# A minibinder against methanogenesis marker protein 7

A phenylalanine on one of the target's helices offers its ring to the binder, with acidic side chains nearby and a lysine-rich strand and loop alongside. The target is methanogenesis marker protein 7 from Methanobacteriaceae, possibly a single domain of it, and the binder has 81 residues. Every structure and binding effect here is computed, not measured.

Target: MYRILHFSGGVHKFDLLAEHVDDVGGLLFQENHLHISRGNYFLSEEIQVILVVPPNEVSSVQGLAREIKGEIQEIEVKGPLKRNLHHLMDVHNVLCKNGGWMSLENILKSSESCQENMLESETDVVIFAELEELQKCIELMLSLELVEKRKIKGKKEYRSKI

Starting binder: SNMTREEIKKEFKKHMTKIYIKKGMDPKEAKKKVNKMADKMFKRLEKEDPEAIDDLEKKLKSGENVGKALTDFWFDYGSGN

Predicted structure:
């Protein structure tokens, strides 16, 4: 599953790291946007970011981070945040693979996990809960500028910003 | 078959109210919340995109996945981000 890394370093060649993370299907977040506390990495001119990367790319990301003179280490995050980041990565991948505008209905339909949770007697409540969680995920992604929103013929649709 | 705008809105309100009650909301609160939101949604859509309501009617008449259709409508056309 996705691995979560912390990077600290100067601006020197940071764009190379950011580009590589994007190229391998990862995402980069400012640490303060995820409410993660890492001790004494505060209020410096250094860049402080969280990288969420595929497991097979951890070594390449770590290597490049060190090549540009940064510090990088894998970190443990609380279970709720870890689940939210994994869900966010899944939604990001659905939007990137589609390349166009998608409604919440279409995003959920593209997810394989919703089919495994279907119970006939509770289908309406389960569908509602899945859409509610997806809406919360999309709202987070909007606040992080990972997606953009449009409203066409009254219908809300979303697209990857990146 | 013929469904008026009021009949469509009534079915929508009934469905969403049931869902909020099943999620643990007090029945009077659920009805009040859903009525307020649904009235806003239908008033706006009648003016801006009446075709969205026509599409919902077709799904209701089909009888297939009616609950899903009503829930999708709530999230796709409701207030929010």
């Amino acid at each position: 599953m996705y691995r979560i890394l912390h990077f600290s370093g100067g601006v020197h060649k940071f764009d190379l790291l950011a580009e590589h993370v994007d190229d391998v299907g990862g995402l980069l977040f400012q640490e303060n946007h995820l409410h993660i506390s890492r001790g004494n990495y505060f209020l410096s001119e250094e860049i402080q970011v969280i990288l969420v990367v595929p497991p097979n790319e951890v070594s390449s990301v770590q290597g490049l981070a060190r090549e540009i003179k940064g510090e990088i280490q894998e970190i443990e995050v609380k279970g709720p945040l870890k689940r939210n980041l994994h869900h966010l990565m899944d939604v990001h991948n659905v939007l990137c693979k589609n390349g166009g505008w998608m409604s919440l209905e279409n995003i959920l339909k593209s997810s394989e996990s919703c089919q495994e949770n279907m119970l006939e007697s509770e289908t309406d409540v389960v569908i509602f809960a899945e859409l509610e969680e997806l809406q919360k995920c999309i709202e987070l992604m909007l606040s992080l500028e990972l997606v953009e929103k449009r409203k066409i013929k009254g219908k809300k649709e979303y697209r990857s910003k990146i | 078959s013929n469904m008026t705008r009021e009949e469509i809105k009534k079915e929508f309100k009934k469905h969403m109210t049931k869902i909020y009650i099943k999620k643990g909301m007090d029945p009077k609160e659920a009805k009040k919340k859903v009525n307020k939101m649904a009235d806003k949604m239908f008033k706006r859509l009648e003016k801006e995109d009446p075709e969205a309501i026509d599409d919902l009617e077709k799904k209701l008449k089909s009888g297939e996945n009616v609950g899903k259709a009503l829930t999708d409508f709530w999230f796709d056309y409701g207030s929010g981000n």

Each step makes swaps in the incumbent, the best binder so far.

## Helix 4 and the binder's tail

Step 1 is F75S+N81Q. Binder F75 packs against target L104, F128, L131, E132 and Q135, while N81 touches target E139 and hydrogen-bonds through backbone to K149. The predicted verdict: strongly destabilizing for binding. No reliable pose emerges; serine probably leaves the ring's space empty, though N81Q may contribute.

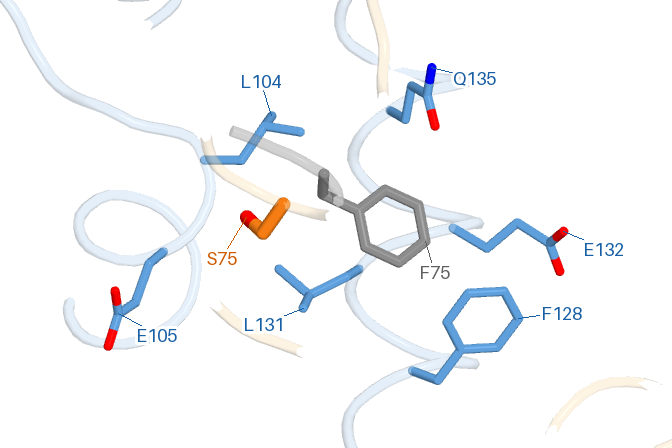
F75S among target L104, F128, L131, E132 and Q135, with the old side chain gray, the new one orange and target residues blue. These views use one predicted model apiece and draw its polar contacts as dashes; the text follows the consensus of the predictions, so the two can differ.

Step 2 is D76K+Y77L. Binder D76 lies near the like-charged target E105, touches K155 and pairs backbones with K156; Y77 rests on target G154 and K155. In summary, a large predicted setback. The placement becomes uncertain, perhaps because a new lysine meets a lysine-rich surface or because the ring is lost.

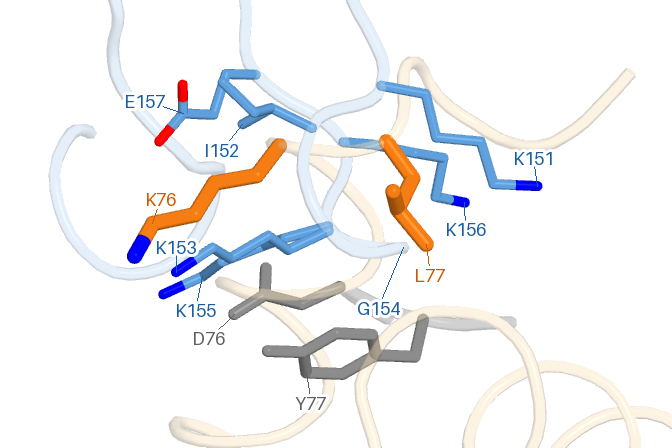
D76K+Y77L, laid onto the earlier pose, beside target K153, G154, K155 and K156.

Step 3 is K68A+T71I+G80F. Binder K68 touches target I127, T71 touches I127 and F128, and G80 grazes K156. Predicted affinity falls relative to the incumbent. Without a trustworthy pose, the swaps cannot be separated.

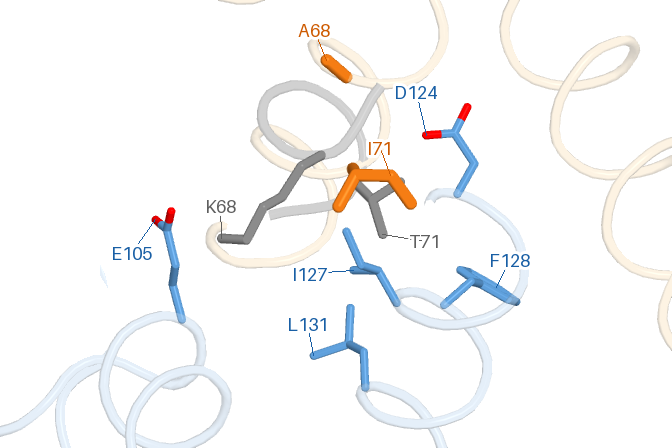
T71I and K68A near target D124, I127 and F128.

## Facing the lysine-rich loop

Step 4 is L45V+E51Q. Binder L45 brushes target G154, and E51 forms a salt bridge with target K153. What this produces is much weaker predicted binding. The complex is unresolved; a lost charge pair or valine's poorer fit in a helix could be responsible.

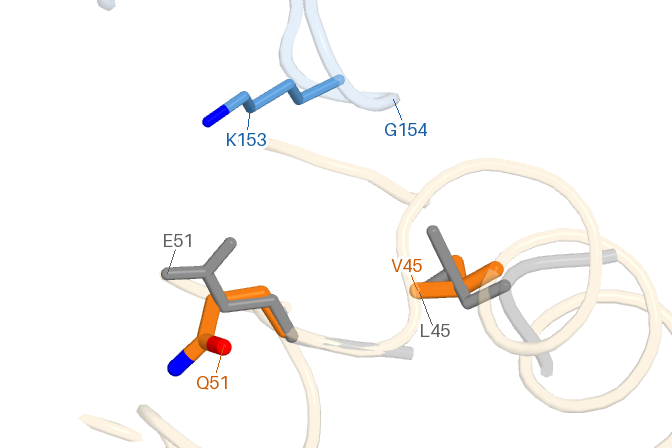
E51Q+L45V, laid onto the earlier pose, beside target K153 and G154.

Step 5 is Y77W alone, replacing the ring that lies on target G154 and K155. My guess from the modelling is that it weakens binding. No dependable pose results, suggesting that aromatic character alone is insufficient and tyrosine's shape or hydroxyl matters.

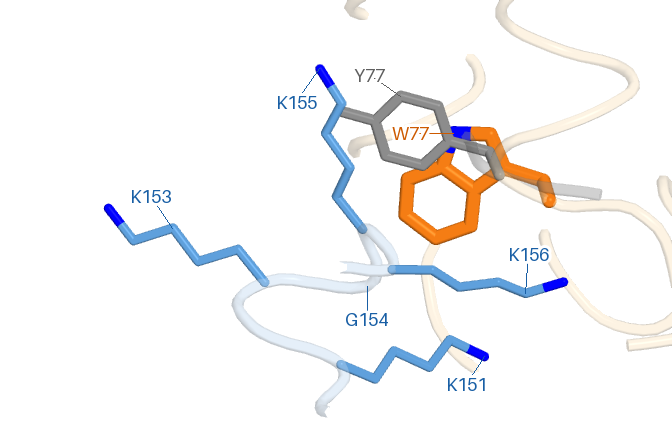
Y77W beside target K153, G154 and K155.

## Around target F128

Step 6 is H15K+K23R. Binder H15 packs on target D124; K23 lies against target F128 and forms a salt bridge with E132. Honestly, the modelled mutant looks like a long step backward. Its docking is uncertain, and the contacts do not explain why, since both new residues could pair with acids.

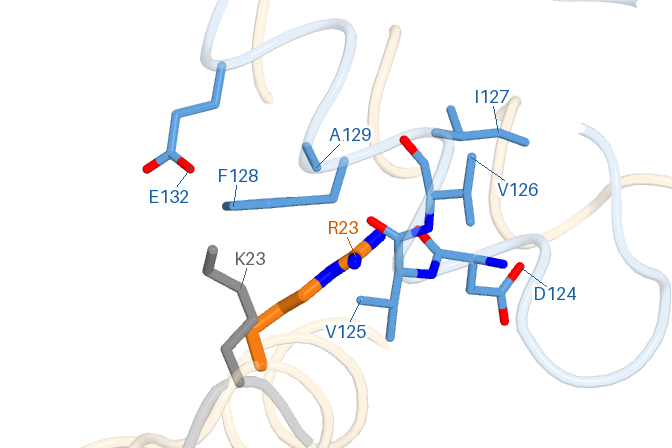
K23R, laid onto the earlier pose, near target V125, F128 and E132.

Step 7 is Y20F+K68L+F75M. Binder Y20 touches target F128, K68 touches I127, and F75 sits between L104 and F128. The computed verdict: strongly destabilizing. No convincing arrangement appears. Flexible methionine may replace a flat ring poorly, but it is not isolated here.

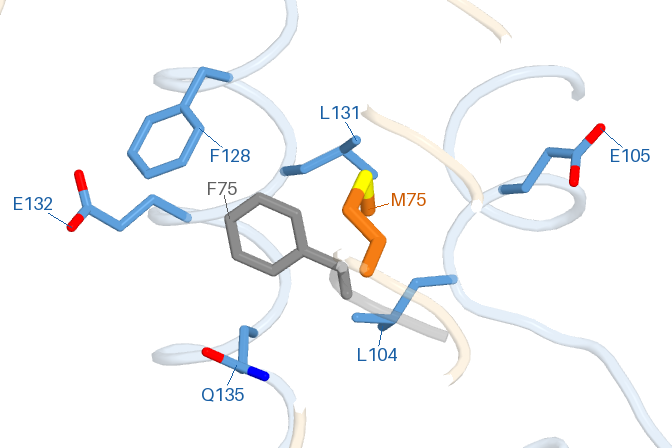
F75M, laid onto the earlier pose, among target L104, F128 and L131.

Step 8 is F75L+Y77Q, replacing the binder rings against target F128 and K155, respectively. The summary is a major predicted setback. The model cannot settle the binder, plausibly because both broad packing surfaces shrink together.

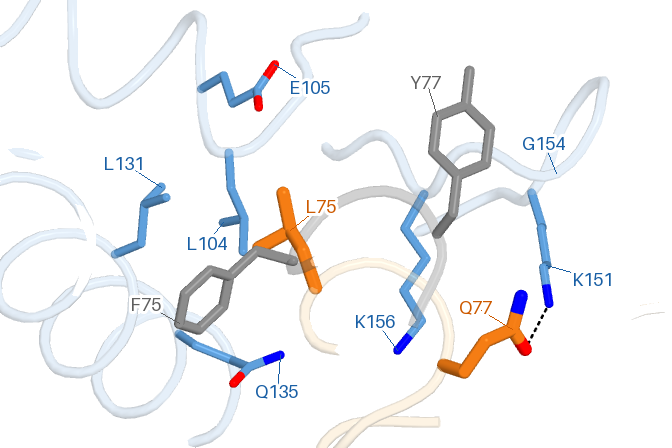
F75L+Y77Q near target L104, L131, G154 and K156.

Step 9 is T71I alone, where binder threonine touches target I127 and F128. Predicted affinity rises, making this the incumbent. I71 keeps both contacts and reaches target D124. Binder H15 now hydrogen-bonds to D124 in place of packing on it, and E51 loses its salt bridge to target K153. Isoleucine probably suits these greasy neighbours better than a hydroxyl does. In hindsight, step 3's loss points to K68A, G80F or their combination.

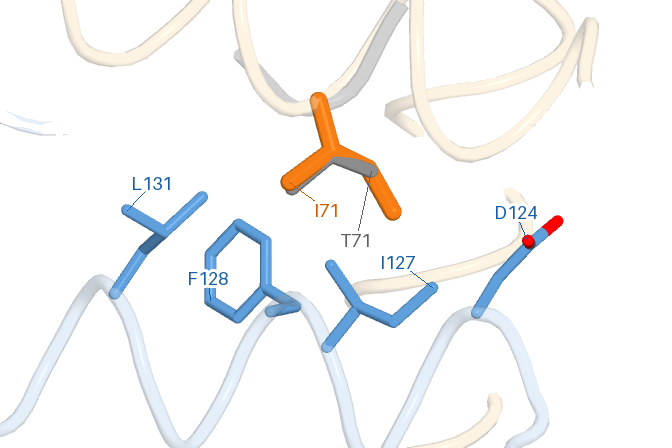
T71I against target D124, I127 and F128.

Step 10 is R44Q+K68E+I71M. Binder R44 sits near the like-charged target K151 and hydrogen-bonds to G154's backbone; K68 grazes target E105, D124 and I127; I71 packs on D124, I127 and F128. The result is far weaker computed binding, with no credible pose. Glutamate amid target acids is one suspect, and losing the branched isoleucine is another.

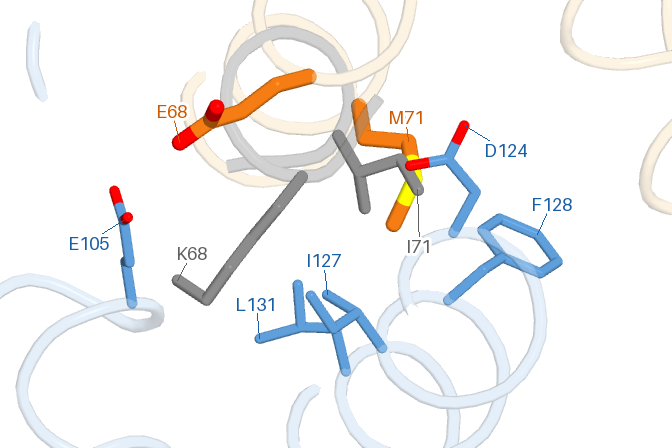
I71M and K68E near target E105, D124, I127 and F128.

Step 11 is K22L+K23H+K68M. Binder K22 touches target V125, K23 meets F128 and E132, and K68 skims the area around D124. I expect from the model that this greatly weakens binding. The pose is unreliable; removing these positive charges opposite an acidic helix may be the cost.

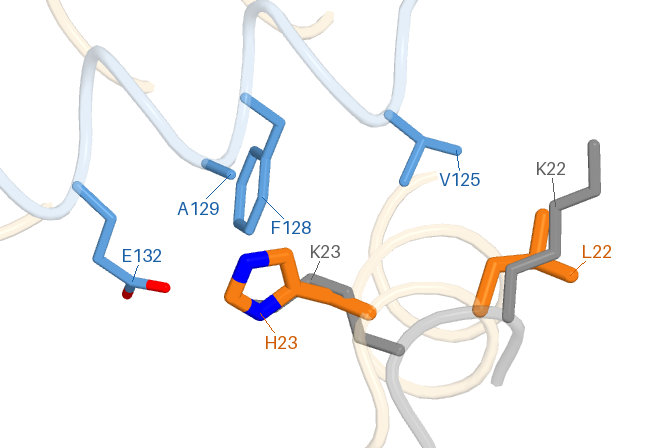
K23H and K22L near target V125, F128 and E132.

## Charged edges and the hydrophobic centre

Step 12 is R44L+D76N. Binder R44 bonds to target G154's backbone near K151, while D76 pairs with K156's backbone near E105. Frankly, this looks like a predicted improvement, and it becomes the incumbent. L44 makes no persistent target contact. N76 retains the backbone pairing and packing on target K155, and hydrogen-bonds to E105. Each swap removes a like-charge encounter, so either or both may help.

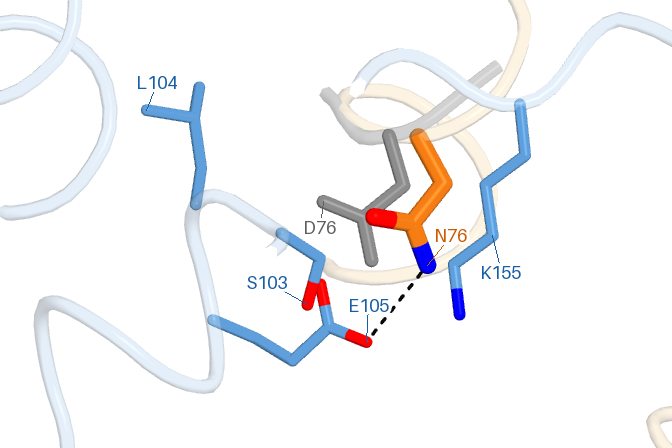
D76N near target L104, E105 and K155.

Step 13 is K68E+F75L. Binder K68 rests on target I127, and F75 spans L104, F128, L131, E132 and Q135. The predicted verdict: heavily destabilizing, with the binder's position undetermined. Both swaps appeared in earlier losses, and charge repulsion and poorer filling remain plausible.

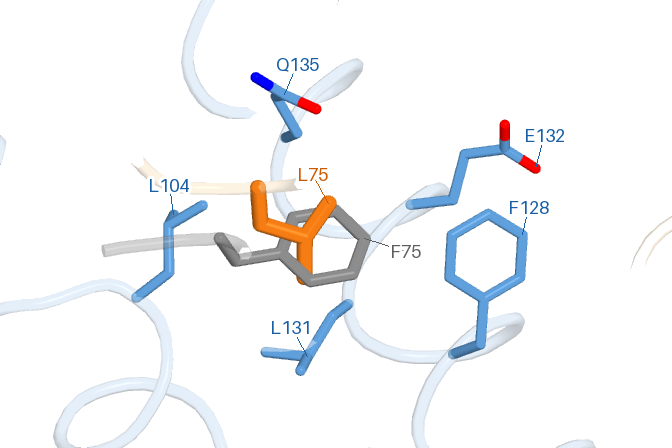
F75L among target L104, F128, L131 and Q135.

Step 14 is E48W+Y77E. Binder E48 lightly touches target K153, and Y77 covers G154 and K155. In sum, a large computed setback, leaving no firm pose. Nearby lysines might welcome glutamate, but it may not replace the ring's packing; the bulky tryptophan could also interfere.

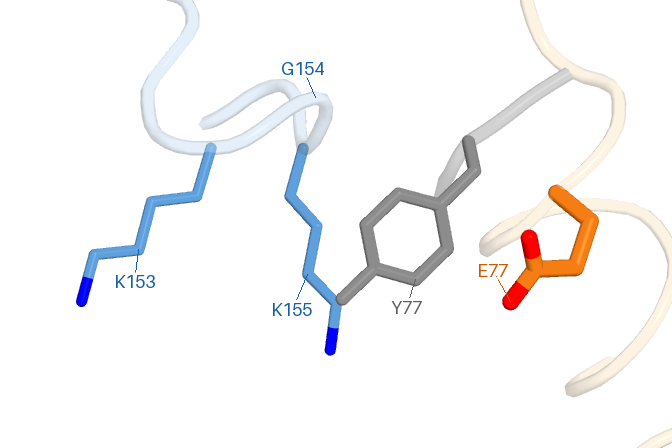
Y77E beside target K153, G154 and K155.

Step 15 is K31E+K43E+D72I. Binder K31 and K43 have no lasting target contacts, while D72 presses against the like-charged target E105. Predicted affinity rises, and this is the new incumbent. I72 still packs on E105, and both new glutamates stay clear of the target. Binder K68 gains packing on target L119, a hydrogen bond to E122's backbone and a salt bridge with D124, while I71 loses I127. Relieved repulsion at E105 is the likeliest reason, although D72I is not isolated.

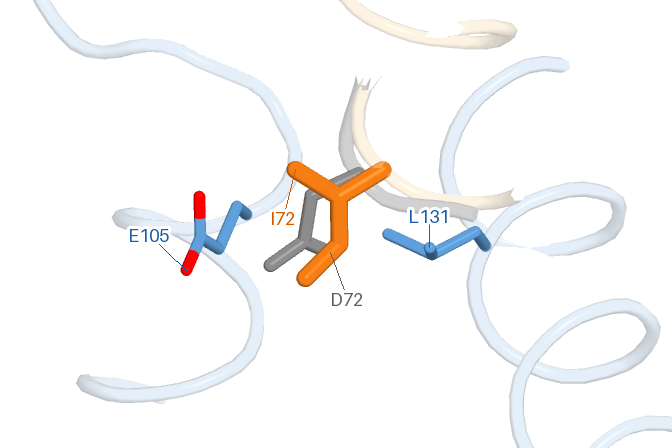
D72I near target E105 and L131.

Step 16 is K23I+L45I+I72V. Binder K23 meets target F128 and E132, L45 grazes K153, and I72 touches E105. What this yields is weaker predicted binding. I23 keeps F128 but loses the salt bridge to E132, I45 loses contact, and V72 stays on E105. Binder K68's bridge to target D124 also goes. The missing charge pairs probably account for the decline.

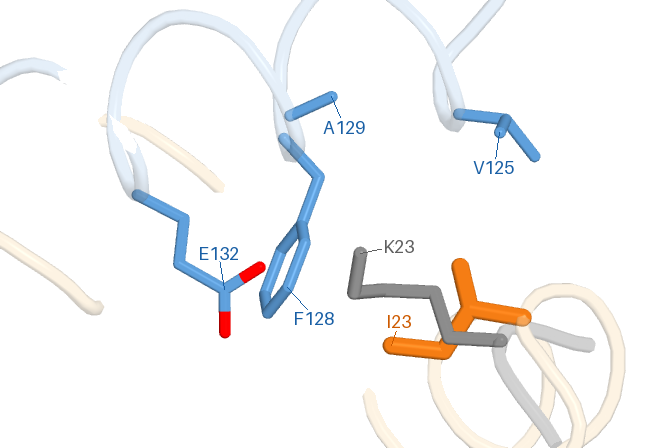
K23I near target F128 and E132.

Step 17 is F75I alone, replacing the ring among target L104, F128, L131, E132 and Q135. My reading of the prediction is that it weakens binding. I75 keeps the hydrophobic neighbours and makes a backbone hydrogen bond to target K156, but no longer reaches E132 or Q135. Binder W74 gains contact with target F128. Isoleucine seems too short to fill this space, consistent with the other variants here.

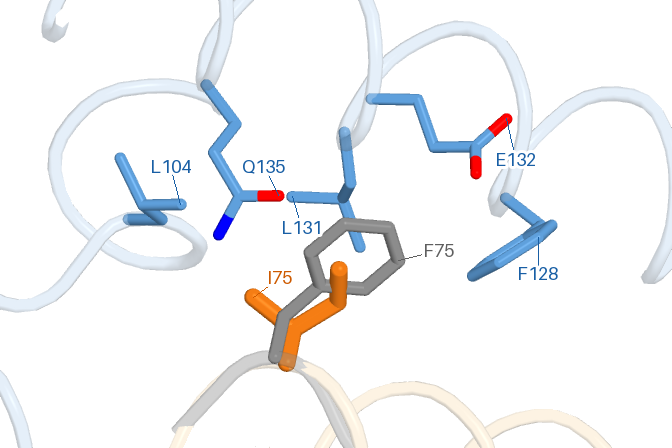
F75I among target L104, F128, L131, E132 and Q135.

## What this target wants

The overall best is the step 15 design, carrying K31E+K43E+R44L+T71I+D72I+D76N. It is predicted to bind far better than the start, with a confidently modelled interface.

Final binder: SNMTREEIKKEFKKHMTKIYIKKGMDPKEAEKKVNKMADKMFELLEKEDPEAIDDLEKKLKSGENVGKALIIFWFNYGSGN

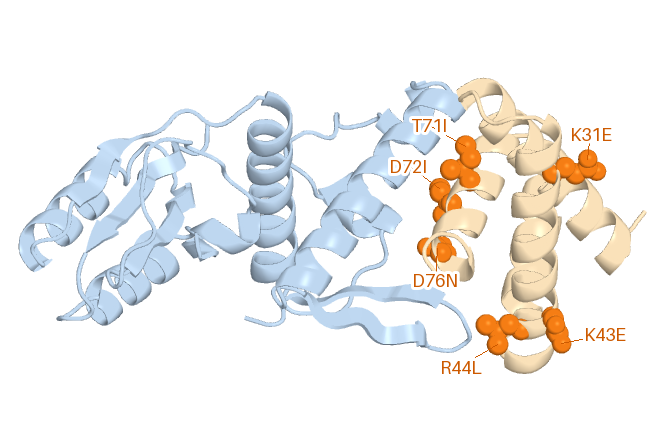
The whole final complex, with the target pale blue, the binder pale orange and side chains that differ from the start as orange spheres.

The predictions favor a hydrophobic collar around target F128, supplied by binder M16, I19, Y20, I71 and F75. Single swaps support isoleucine over threonine at 71, phenylalanine over isoleucine at 75, and tyrosine over tryptophan at 77, against target G154 and K155. Binder N76, G78 and S79 add backbone hydrogen bonds with target K156.

With less certainty, since these swaps came in groups, the predictions favor lysines at binder 23 and 68, opposite target E132 and D124. They also favor uncharged residues at binder 72 and 76 near target E105, and at 44 near target K151. Avoid placing like charges together, stripping those lysines or replacing the rings at binder 75 and 77.